# Side-chain replacements in a minibinder against a bacterial MEKHLA domain

The binder covers a surface of a bacterial MEKHLA domain-containing protein where a helix, bearing both charged and nonpolar side chains, lies between two proline-containing loops. No binding has been measured, and every structure and outcome described here is a computational prediction.

The target sequence is: MEIWEDLAIIAWTELLLDSYEQLIGRSLLPWIGTGKEQSKMLFYAPFVLVSHGTQTNPIFNYGNRCALDLWGLTWPELLATPSRATVQGEETAQERQKMLDLVKKQGYINDYHGVRITKNGQLFRIEKAIVWNIIDRDGIYCGQAATFADWIFL

The starting binder, 93 residues long, is: MLEELFDKLFNLFKENVDEEYKEEVDYAIEWFKKAIKRTDDEKILKELFGILFKGMSKFVSNDIKKKIVKEFSDYFPDGSADDIIKELKEEVK

Computed backbone of the complex, before any changes:
């Protein structure tokens, strides 16, 4: 069974895509299909997308193919990786946390730039990321997602 | 080349879609061109095209759908895209 065929993944991708459209005002994907079709398109999308849940130091709960490739993680490794583990150094960790706090307060940001580290120790800078709150149909905060199409290895 | 195939197929959509849907079609085409830049995996690109064809096919006539399916099928005569070709044909009446 493919990652994007899992019913929980299908439901989660619907939620993060609906939240994106609600907050940003446009669809992230070019086609509104079945939940399974949207899940497949997001998994193979030509951009990175990751998300985490609501815990204080959350662990990733989704990453598409581009995300897995960029960080050098398998799917099980991604689901075991705290999102803060992609940051090296206290200064960068505080910068990231300030960004996440701002997103939680105002709903989303665009044009975010930040430095991250891969599993194998490669540093890269994210270019023009969008970060948004994932909100369910009852308006309940469920986590945060980030997407970006461009990065520069350092 | 595969990129030339997809350009030809997407031009058939662009040239034959009703005015009110041109922006949706243009966005889908731009999205797919970015996908080509991110991977040269032919299997993934064929599958993504299949999904995009399904979504865009309702915006064009059955004759245009037939032309697109024929061009796609002719490019892959070796059976490597038979599953996708079958899916494309399901959108043609």
């Amino acid at each position: 069974m493919e990652i994007w065929e899992d019913l929980a993944i299908i439901a989660w991708t619907e939620l993060l895509l609906d939240s994106y459209e609600q907050l940003i005002g446009r669809s992230l994907l070019p086609w509104i299909g079945t939940g399974k079709e949207q899940s497949k398109m997001l998994f193979y999308a030509p951009f990175v997308l990751v998300s985490h849940g609501t815990q204080t130091n959350p662990i990733f709960n989704y990453g598409n193919r581009c995300a897995l490739d960029l960080w050098g993680l398998t799917w099980p490794e991604l689901l075991a990786t705290p999102s803060r583990a992609t940051v090296q150094g206290e200064e960068t960790a505080q910068e990231r946390q300030k960004m996440l706090d701002l997103v939680k307060k105002q709903g989303y940001i665009n044009d975010y730039h930040g430095v991250r580290i891969t599993k194998n120790g490669q540093l890269f800078r994210i270019e023009k990321a969008i970060v948004w709150n994932i909100i369910d149909r009852d308006g309940i905060y469920c986590g945060q997602a980030a997407t970006f199409a461009d990065w520069i290895f350092l | 080349m595969l990129e030339e195939l997809f350009d030809k197929l997407f031009n058939l959509f662009k040239e034959n879609v009703d005015e009110e849907y041109k922006e949706e079609v243009d966005y889908a085409i731009e999205w797919f061109k970015k996908a080509i830049k991110r991977t040269d995996d032919e299997k993934i690109l064929k599958e993504l095209f299949g999904i995009l064809f399904k979504g865009m096919s309702k915006f064009v006539s059955n004759d245009i759908k037939k032309k697109i399916v024929k061009e796609f099928s002719d490019y892959f005569p070796d059976g490597s895209a038979d599953d996708i070709i079958k899916e494309l044909k399901e959108e043609v009446k």

The binder's second helix lies across the target's Pro30 and Pro46, with its own Trp31 touching both prolines, Met41 and Ala45. Its third helix meets the target's Glu37, Lys40, Met41 and Tyr44. Each mutant is made from, and compared with, the best design so far. Replaced residues always belong to the binder, and the partners they touch belong to the target.

## Arginine at 35, serine at 51

The first mutant has arginine in place of Ala35, which grazes the target's Pro46, and serine in place of Ile51, which rests against Glu37, Lys40 and Met41. Incorporating the pair is predicted to reduce affinity. Arg35 packs against Tyr44 and Pro46 and hydrogen-bonds to the Tyr44 backbone, while Ser51 hydrogen-bonds to Glu37 and Lys40 and still touches Met41. These bonds may not repay the loss of isoleucine's nonpolar bulk or the cost of confining arginine.

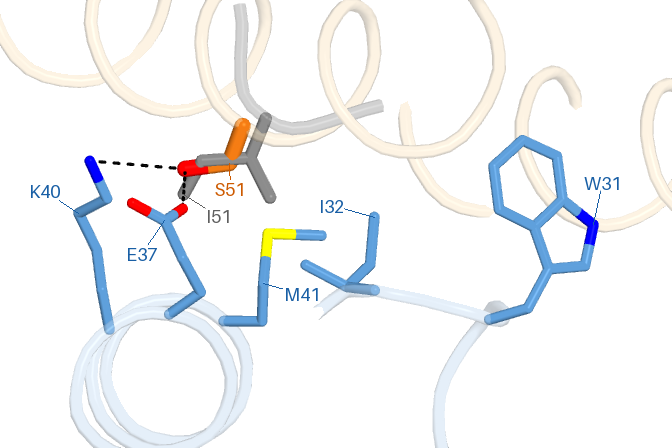
Serine (orange) in place of Ile51 (gray), with target residues including Glu37, Lys40 and Met41 in blue. Each close-up shows one of several predicted models, with close polar atoms joined by dashes; the description keeps to bonds found in a majority of the models.

## Valine at 27, aspartate at 51

Valine goes in place of Tyr27, which lies on the target's Pro30 and hydrogen-bonds to the Leu28 backbone, and aspartate in place of Ile51, the neighbor of Glu37, Lys40 and Met41. Predicted binding deteriorates sharply. No reliable complex emerges, but a carboxylate beside Glu37 and Met41 plausibly suffers both repulsion and partial burial.

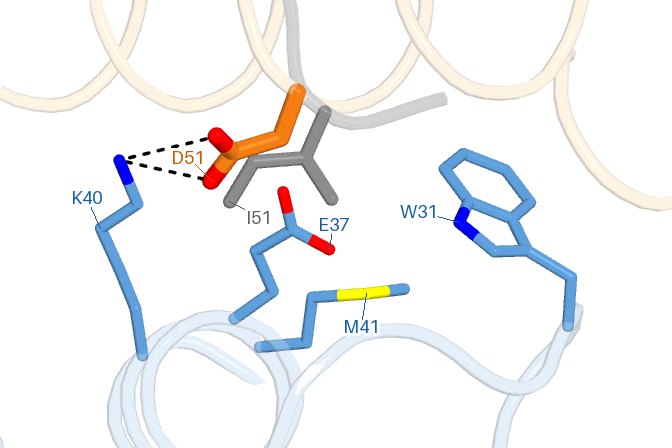
Aspartate in place of Ile51, near the target's Glu37, Lys40 and Met41.

## Glutamate at 48, isoleucine at 52

This mutant carries glutamate in place of Leu48, which touches the target's Tyr44, and isoleucine in place of Leu52, which touches Pro30. In short, the prediction is much worse. The binder cannot be placed with confidence. Charge at a nonpolar contact is the likelier cause, although isoleucine's different branching could contribute.

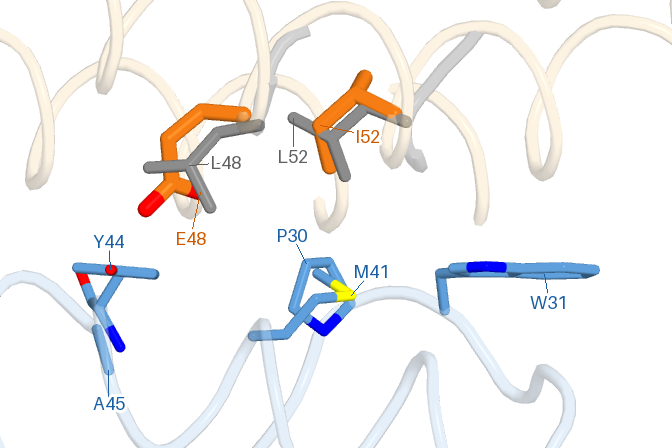
Glutamate and isoleucine in place of Leu48 and Leu52, overlaid on the earlier pose near the target's Pro30, Met41 and Tyr44.

## Arginine at 48 and 54

Arginine goes in place of both Leu48, which lies against the target's Tyr44, and Lys54, which forms a salt bridge with Glu37. Incorporating these replacements is expected to reduce affinity greatly. The docking is again uncertain. Since position 54 stays positive, the simpler inference is that position 48 accepts neither sign of charge.

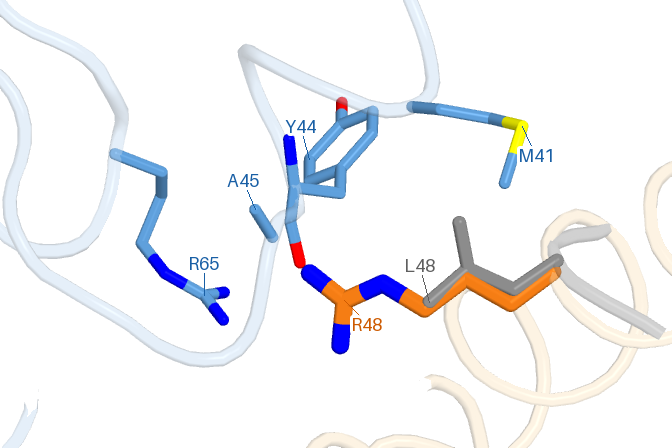
Arginine in place of Leu48, overlaid on the earlier pose near the target's Met41, Tyr44 and Arg65.

## Lysine at 27, valine at 35

Here lysine stands in place of Tyr27, which contacts the target's Leu28 and Pro30, and valine in place of Ala35, which just reaches Pro46. Modelled binding improves greatly, and both replacements enter the best design so far. Val35 sits against Pro46, whereas Lys27 only brushes Pro30. The binder's Leu48 shifts from Tyr44 to Lys40 and Met41, and its Lys58 reaches the target's Trp31. Fuller nonpolar cover of Pro46 is a plausible explanation, though valine is not tested alone.

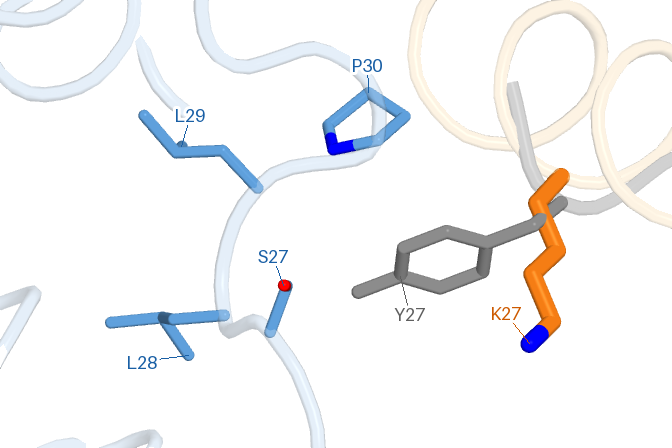
Lysine in place of Tyr27, beside the target's Leu28, Leu29 and Pro30.

## Valine at 44, proline at 55

The next mutant has valine in place of Ile44, which rests on the target's Tyr44, and proline in place of Gly55, which skims the target's Trp31. In a word, the predicted result is worse. Val44 keeps its partner and Pro55 presses against the tryptophan, but the binder's Leu48 leaves Lys40 and its Lys58 leaves the tryptophan. Proline lacks the amide hydrogen used in helical bonding and may distort the third helix.

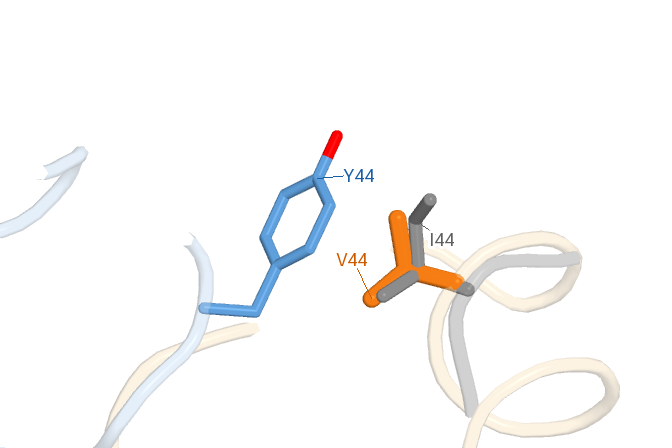
Valine in place of Ile44, beside the target's Tyr44.

## Arginine at 47, glutamine at 54

Arginine is put in place of Glu47 and glutamine in place of Lys54, residues that form salt bridges with the target's Lys40 and Glu37, respectively. Incorporating both is predicted to reduce affinity severely. No dependable binding geometry results, probably because one attraction becomes a repulsion while the other loses its positive charge.

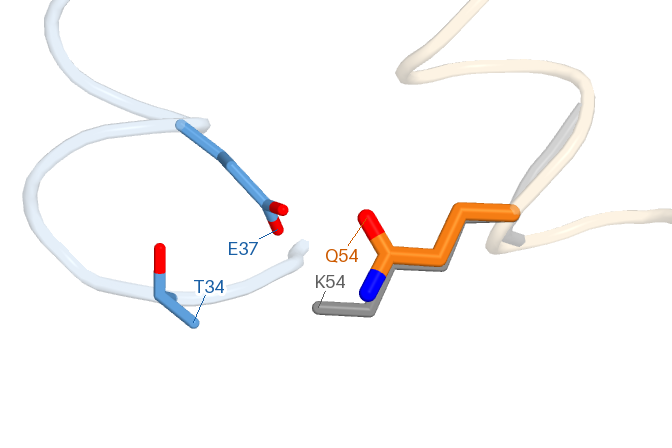
Glutamine in place of Lys54, overlaid on the earlier pose near the target's Thr34 and Glu37.

## Aspartate at 11, valine at 68

This mutant has aspartate in place of Asn11 and valine in place of Ile68, neither of which steadily touches the target. Predicted binding remains comparable, and the pair is not retained. The new side chains, in the first and fourth helices, also make no steady contact, which probably explains the indifference.

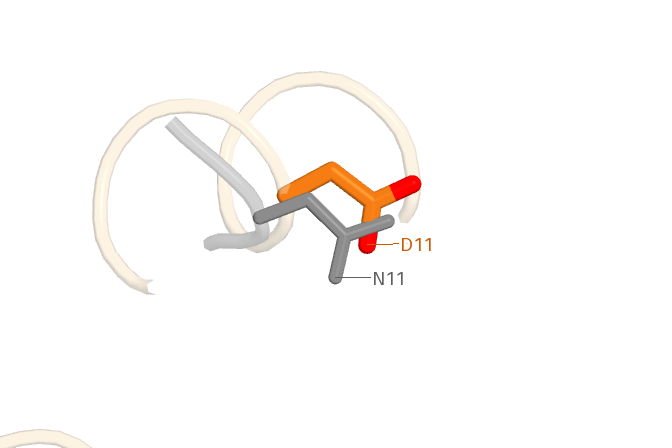
Aspartate in place of Asn11, with no target residue close enough to draw.

## Phenylalanine at 27, isoleucine at 38

Phenylalanine goes in place of Lys27, which brushes the target's Pro30, and isoleucine in place of Arg38, which touches Pro46 and Trp151 and hydrogen-bonds to the Pro46 backbone. The computed verdict is better, and the best design so far now includes both. Phe27 covers Leu29 and Pro30, and the binder's Ala28 also meets Pro30. Ile38 keeps only the packing against Pro46. Both loops seem to suit nonpolar partners, although the two contributions cannot be separated.

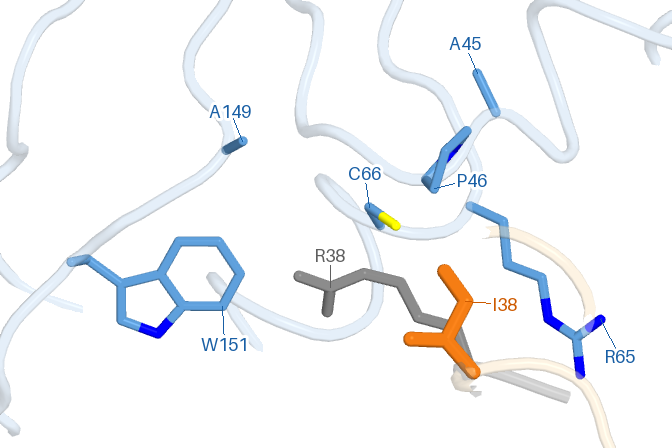
Isoleucine in place of Arg38, among target residues including Pro46, Ala149 and Trp151.

## Tyrosine at 31, glycine at 52

Tyrosine stands in place of the binder's Trp31, which spans the target's Pro30, Met41, Ala45 and Pro46, and glycine in place of Leu52, now only grazing Met41. Incorporating them is expected to reduce affinity substantially. Tyr31 keeps these partners and hydrogen-bonds to the Met41 backbone, but Gly52 makes no steady contact and the binder's Val35 leaves Pro46. Glycine may loosen the helix and leave a cavity.

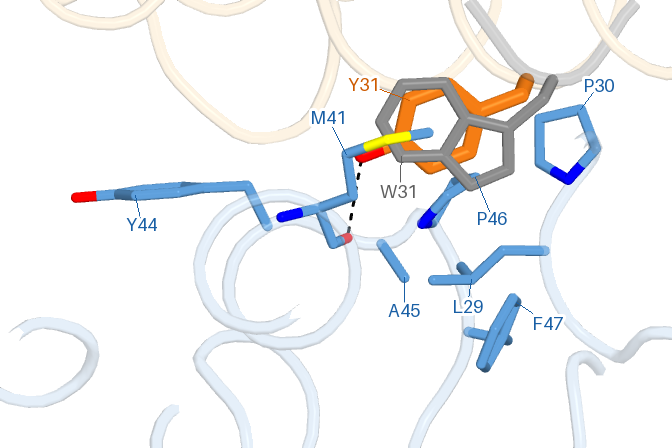
Tyrosine in place of the binder's Trp31, near the target's Pro30, Met41, Ala45 and Pro46.

## Tyrosine at 31, alanine at 57

Tyrosine in place of Trp31, between the target's prolines, is now paired with alanine in place of Ser57, which has no steady partner. Modelled binding remains comparable, and neither replacement is kept. Tyr31 preserves the tryptophan's contacts, adding Leu29 and the Met41 backbone bond, while Ala57 stays clear. Either aromatic ring apparently serves, which implicates Gly52 in the preceding loss.

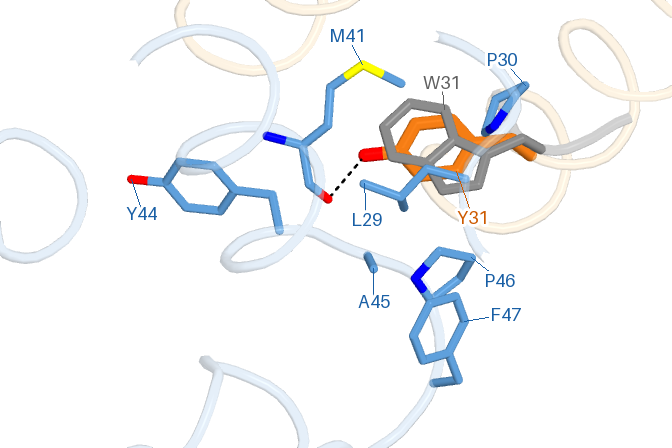
Tyrosine in place of the binder's Trp31, with the target's Leu29, Pro30, Met41 and Pro46.

## Histidine at 52, serine at 59

This mutant has histidine in place of Leu52, at the edge of the target's Met41, and serine in place of Phe59, which lacks steady target contact. In a word, the prediction is worse. His52 only skims the target's Pro30, Trp31 and Met41, and Ser59 has no lasting partner. The contacts explain little; the original side chains may support the binder's own core.

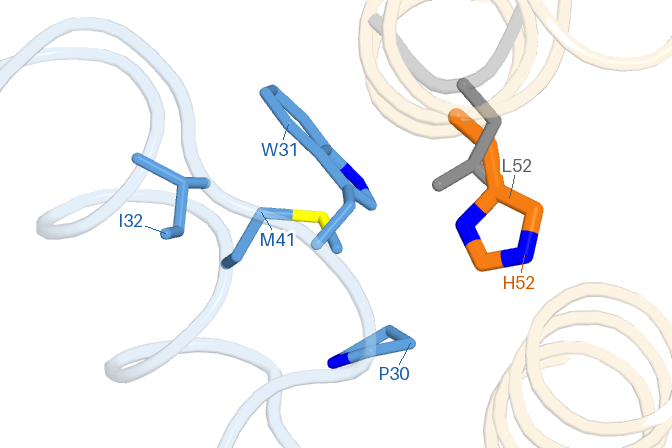
Histidine in place of Leu52, near the target's Pro30, Trp31 and Met41.

## Tryptophan at 35, leucine at 51

Tryptophan goes in place of Val35, which sits on the target's Pro46, and leucine in place of Ile51, which meets Glu37, Lys40 and Met41. Incorporating the pair is predicted to reduce affinity greatly. No convincing complex forms. The large indole may not fit beside Pro46, but leucine's altered shape could also matter.

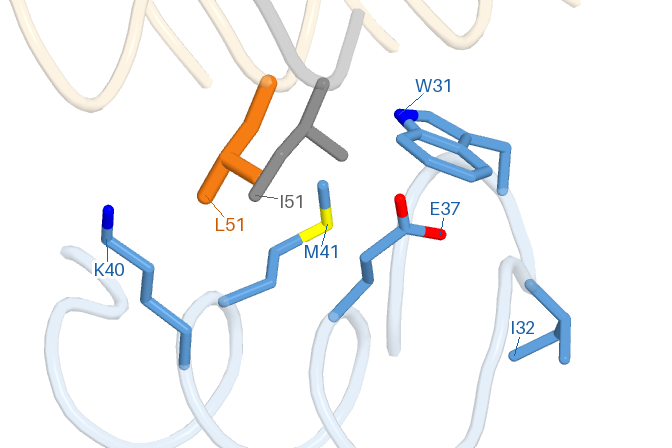
Leucine in place of Ile51, beside the target's Glu37, Lys40 and Met41.

## Tryptophan at 51, methionine at 59

Here tryptophan stands in place of Ile51, against the target's Glu37, Lys40 and Met41, and methionine in place of Phe59, off the interface. Predicted binding deteriorates sharply. Trp51 touches Glu37 and Lys40, but both it and the binder's Leu48 lose Met41, while Met59 stays off the target. The bulky ring may hold the third helix away from Met41.

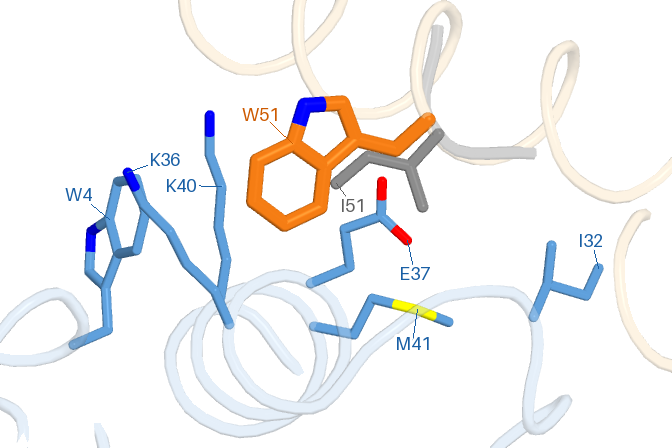
Tryptophan in place of Ile51, among target residues including Glu37, Lys40 and Met41.

## Lysine at 24, tyrosine at 54

Lysine is put in place of Glu24, which grazes the target's Trp31, and tyrosine in place of Lys54, the salt-bridge partner of Glu37. The computed result is, in a word, worse. Lys24 remains peripheral and Tyr54 merely brushes Glu37, so the missing ion pair is the likelier cause.

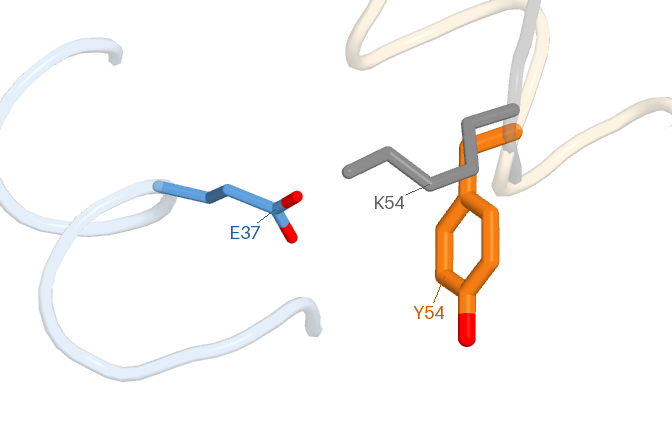
Tyrosine in place of Lys54, beside the target's Glu37.

## Glutamine at 24, arginine at 34

This mutant carries glutamine in place of Glu24, at the fringe of the target's Trp31, and arginine in place of Lys34, which lies against Pro46. Incorporating them is not expected to alter affinity appreciably, and they are not adopted. Gln24 remains marginal, while Arg34 keeps the packing and hydrogen-bonds to the Pro46 backbone. That bond may simply displace an equivalent one to water.

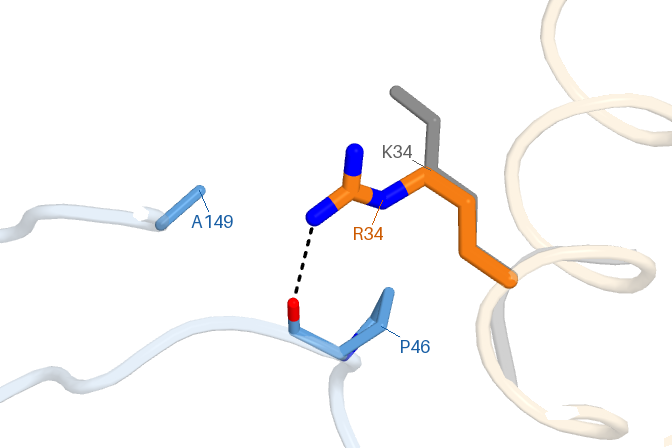
Arginine in place of Lys34, near the target's Pro46 and Ala149.

## Arginine at 35, valine at 38

Arginine goes in place of Val35 and valine in place of Ile38, both of which rest on the target's Pro46. Modelled binding deteriorates markedly. Val38 stays on the proline, but Arg35 turns to Tyr44, packing against it and hydrogen-bonding to its backbone. As in the first mutant, that bond brings no net gain, and here the thinner cover of Pro46 probably adds to the cost.

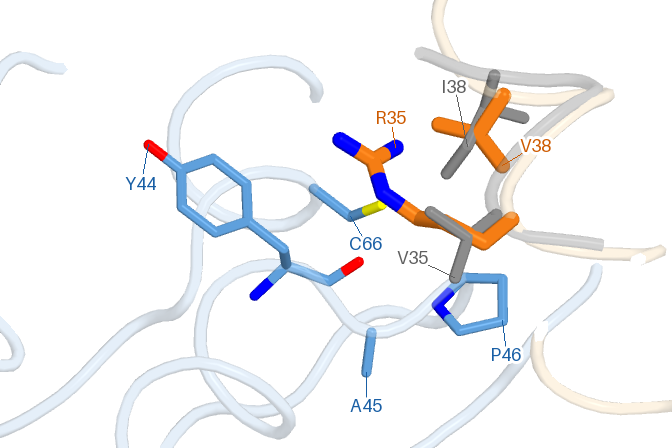
Arginine and valine in place of Val35 and Ile38, near the target's Tyr44, Ala45 and Pro46.

## Leucine at 44, threonine at 55

Leucine stands in place of Ile44, against the target's Tyr44, and threonine in place of Gly55, beside the target's Trp31. In a word, the prediction is neutral, and neither is retained. Leu44 keeps its partner and Thr55 meets the tryptophan, while the binder's Glu47 and Leu48 lose their packing against Lys40 and Met41, respectively. The gains and losses may cancel.

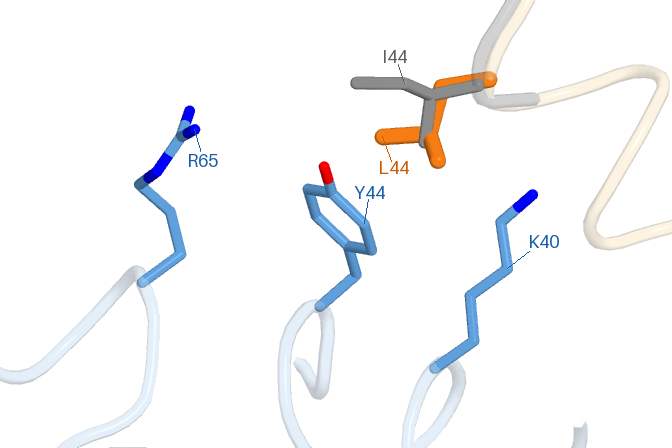
Leucine in place of Ile44, near the target's Lys40, Tyr44 and Arg65.

## The resulting design and the target's preferences

The best design overall has phenylalanine in place of Tyr27, valine in place of Ala35 and isoleucine in place of Arg38. Its interface is modelled with confidence, and its predicted binding is far better than that of the starting binder.

Its sequence is: MLEELFDKLFNLFKENVDEEYKEEVDFAIEWFKKVIKITDDEKILKELFGILFKGMSKFVSNDIKKKIVKEFSDYFPDGSADDIIKELKEEVK

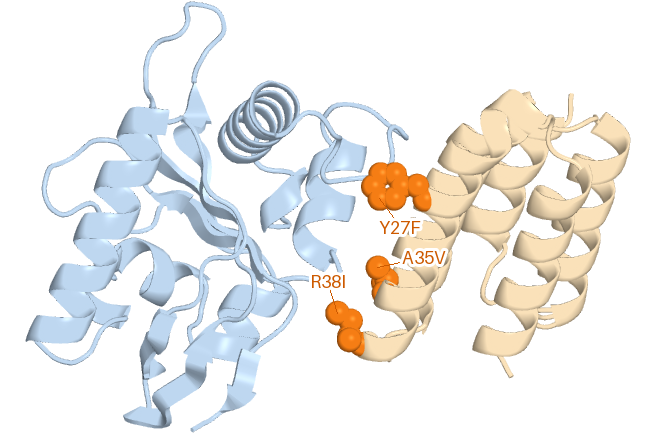
The whole final complex, with the target in pale blue, the binder in pale orange and the side chains that differ from the start as orange spheres.

The predictions favor nonpolar cover of the target's two proline loops. On the binder, this means phenylalanine at 27 over Leu29 and Pro30, tryptophan or tyrosine at 31 between the prolines, and compact branched side chains at 35 and 38 against Pro46, with lysine or arginine alongside at 34. Along the target's helix, they favor isoleucine or leucine at binder position 44 against Tyr44, and Leu48 and Ile51 against Met41. The binder's Glu47 and Lys54 complete this face by pairing with the target's Lys40 and Glu37.

Because the replacements come in pairs, individual preferences remain inferences. With that caution, the predictions argue against charge at binder position 48, arginine or tryptophan at 35, any tested departure from isoleucine at 51, glycine or histidine at 52, proline at 55, and loss of the salt bridges. Extra hydrogen bonds bring no evident advantage on this surface, where close nonpolar fit and matched charges appear to matter most.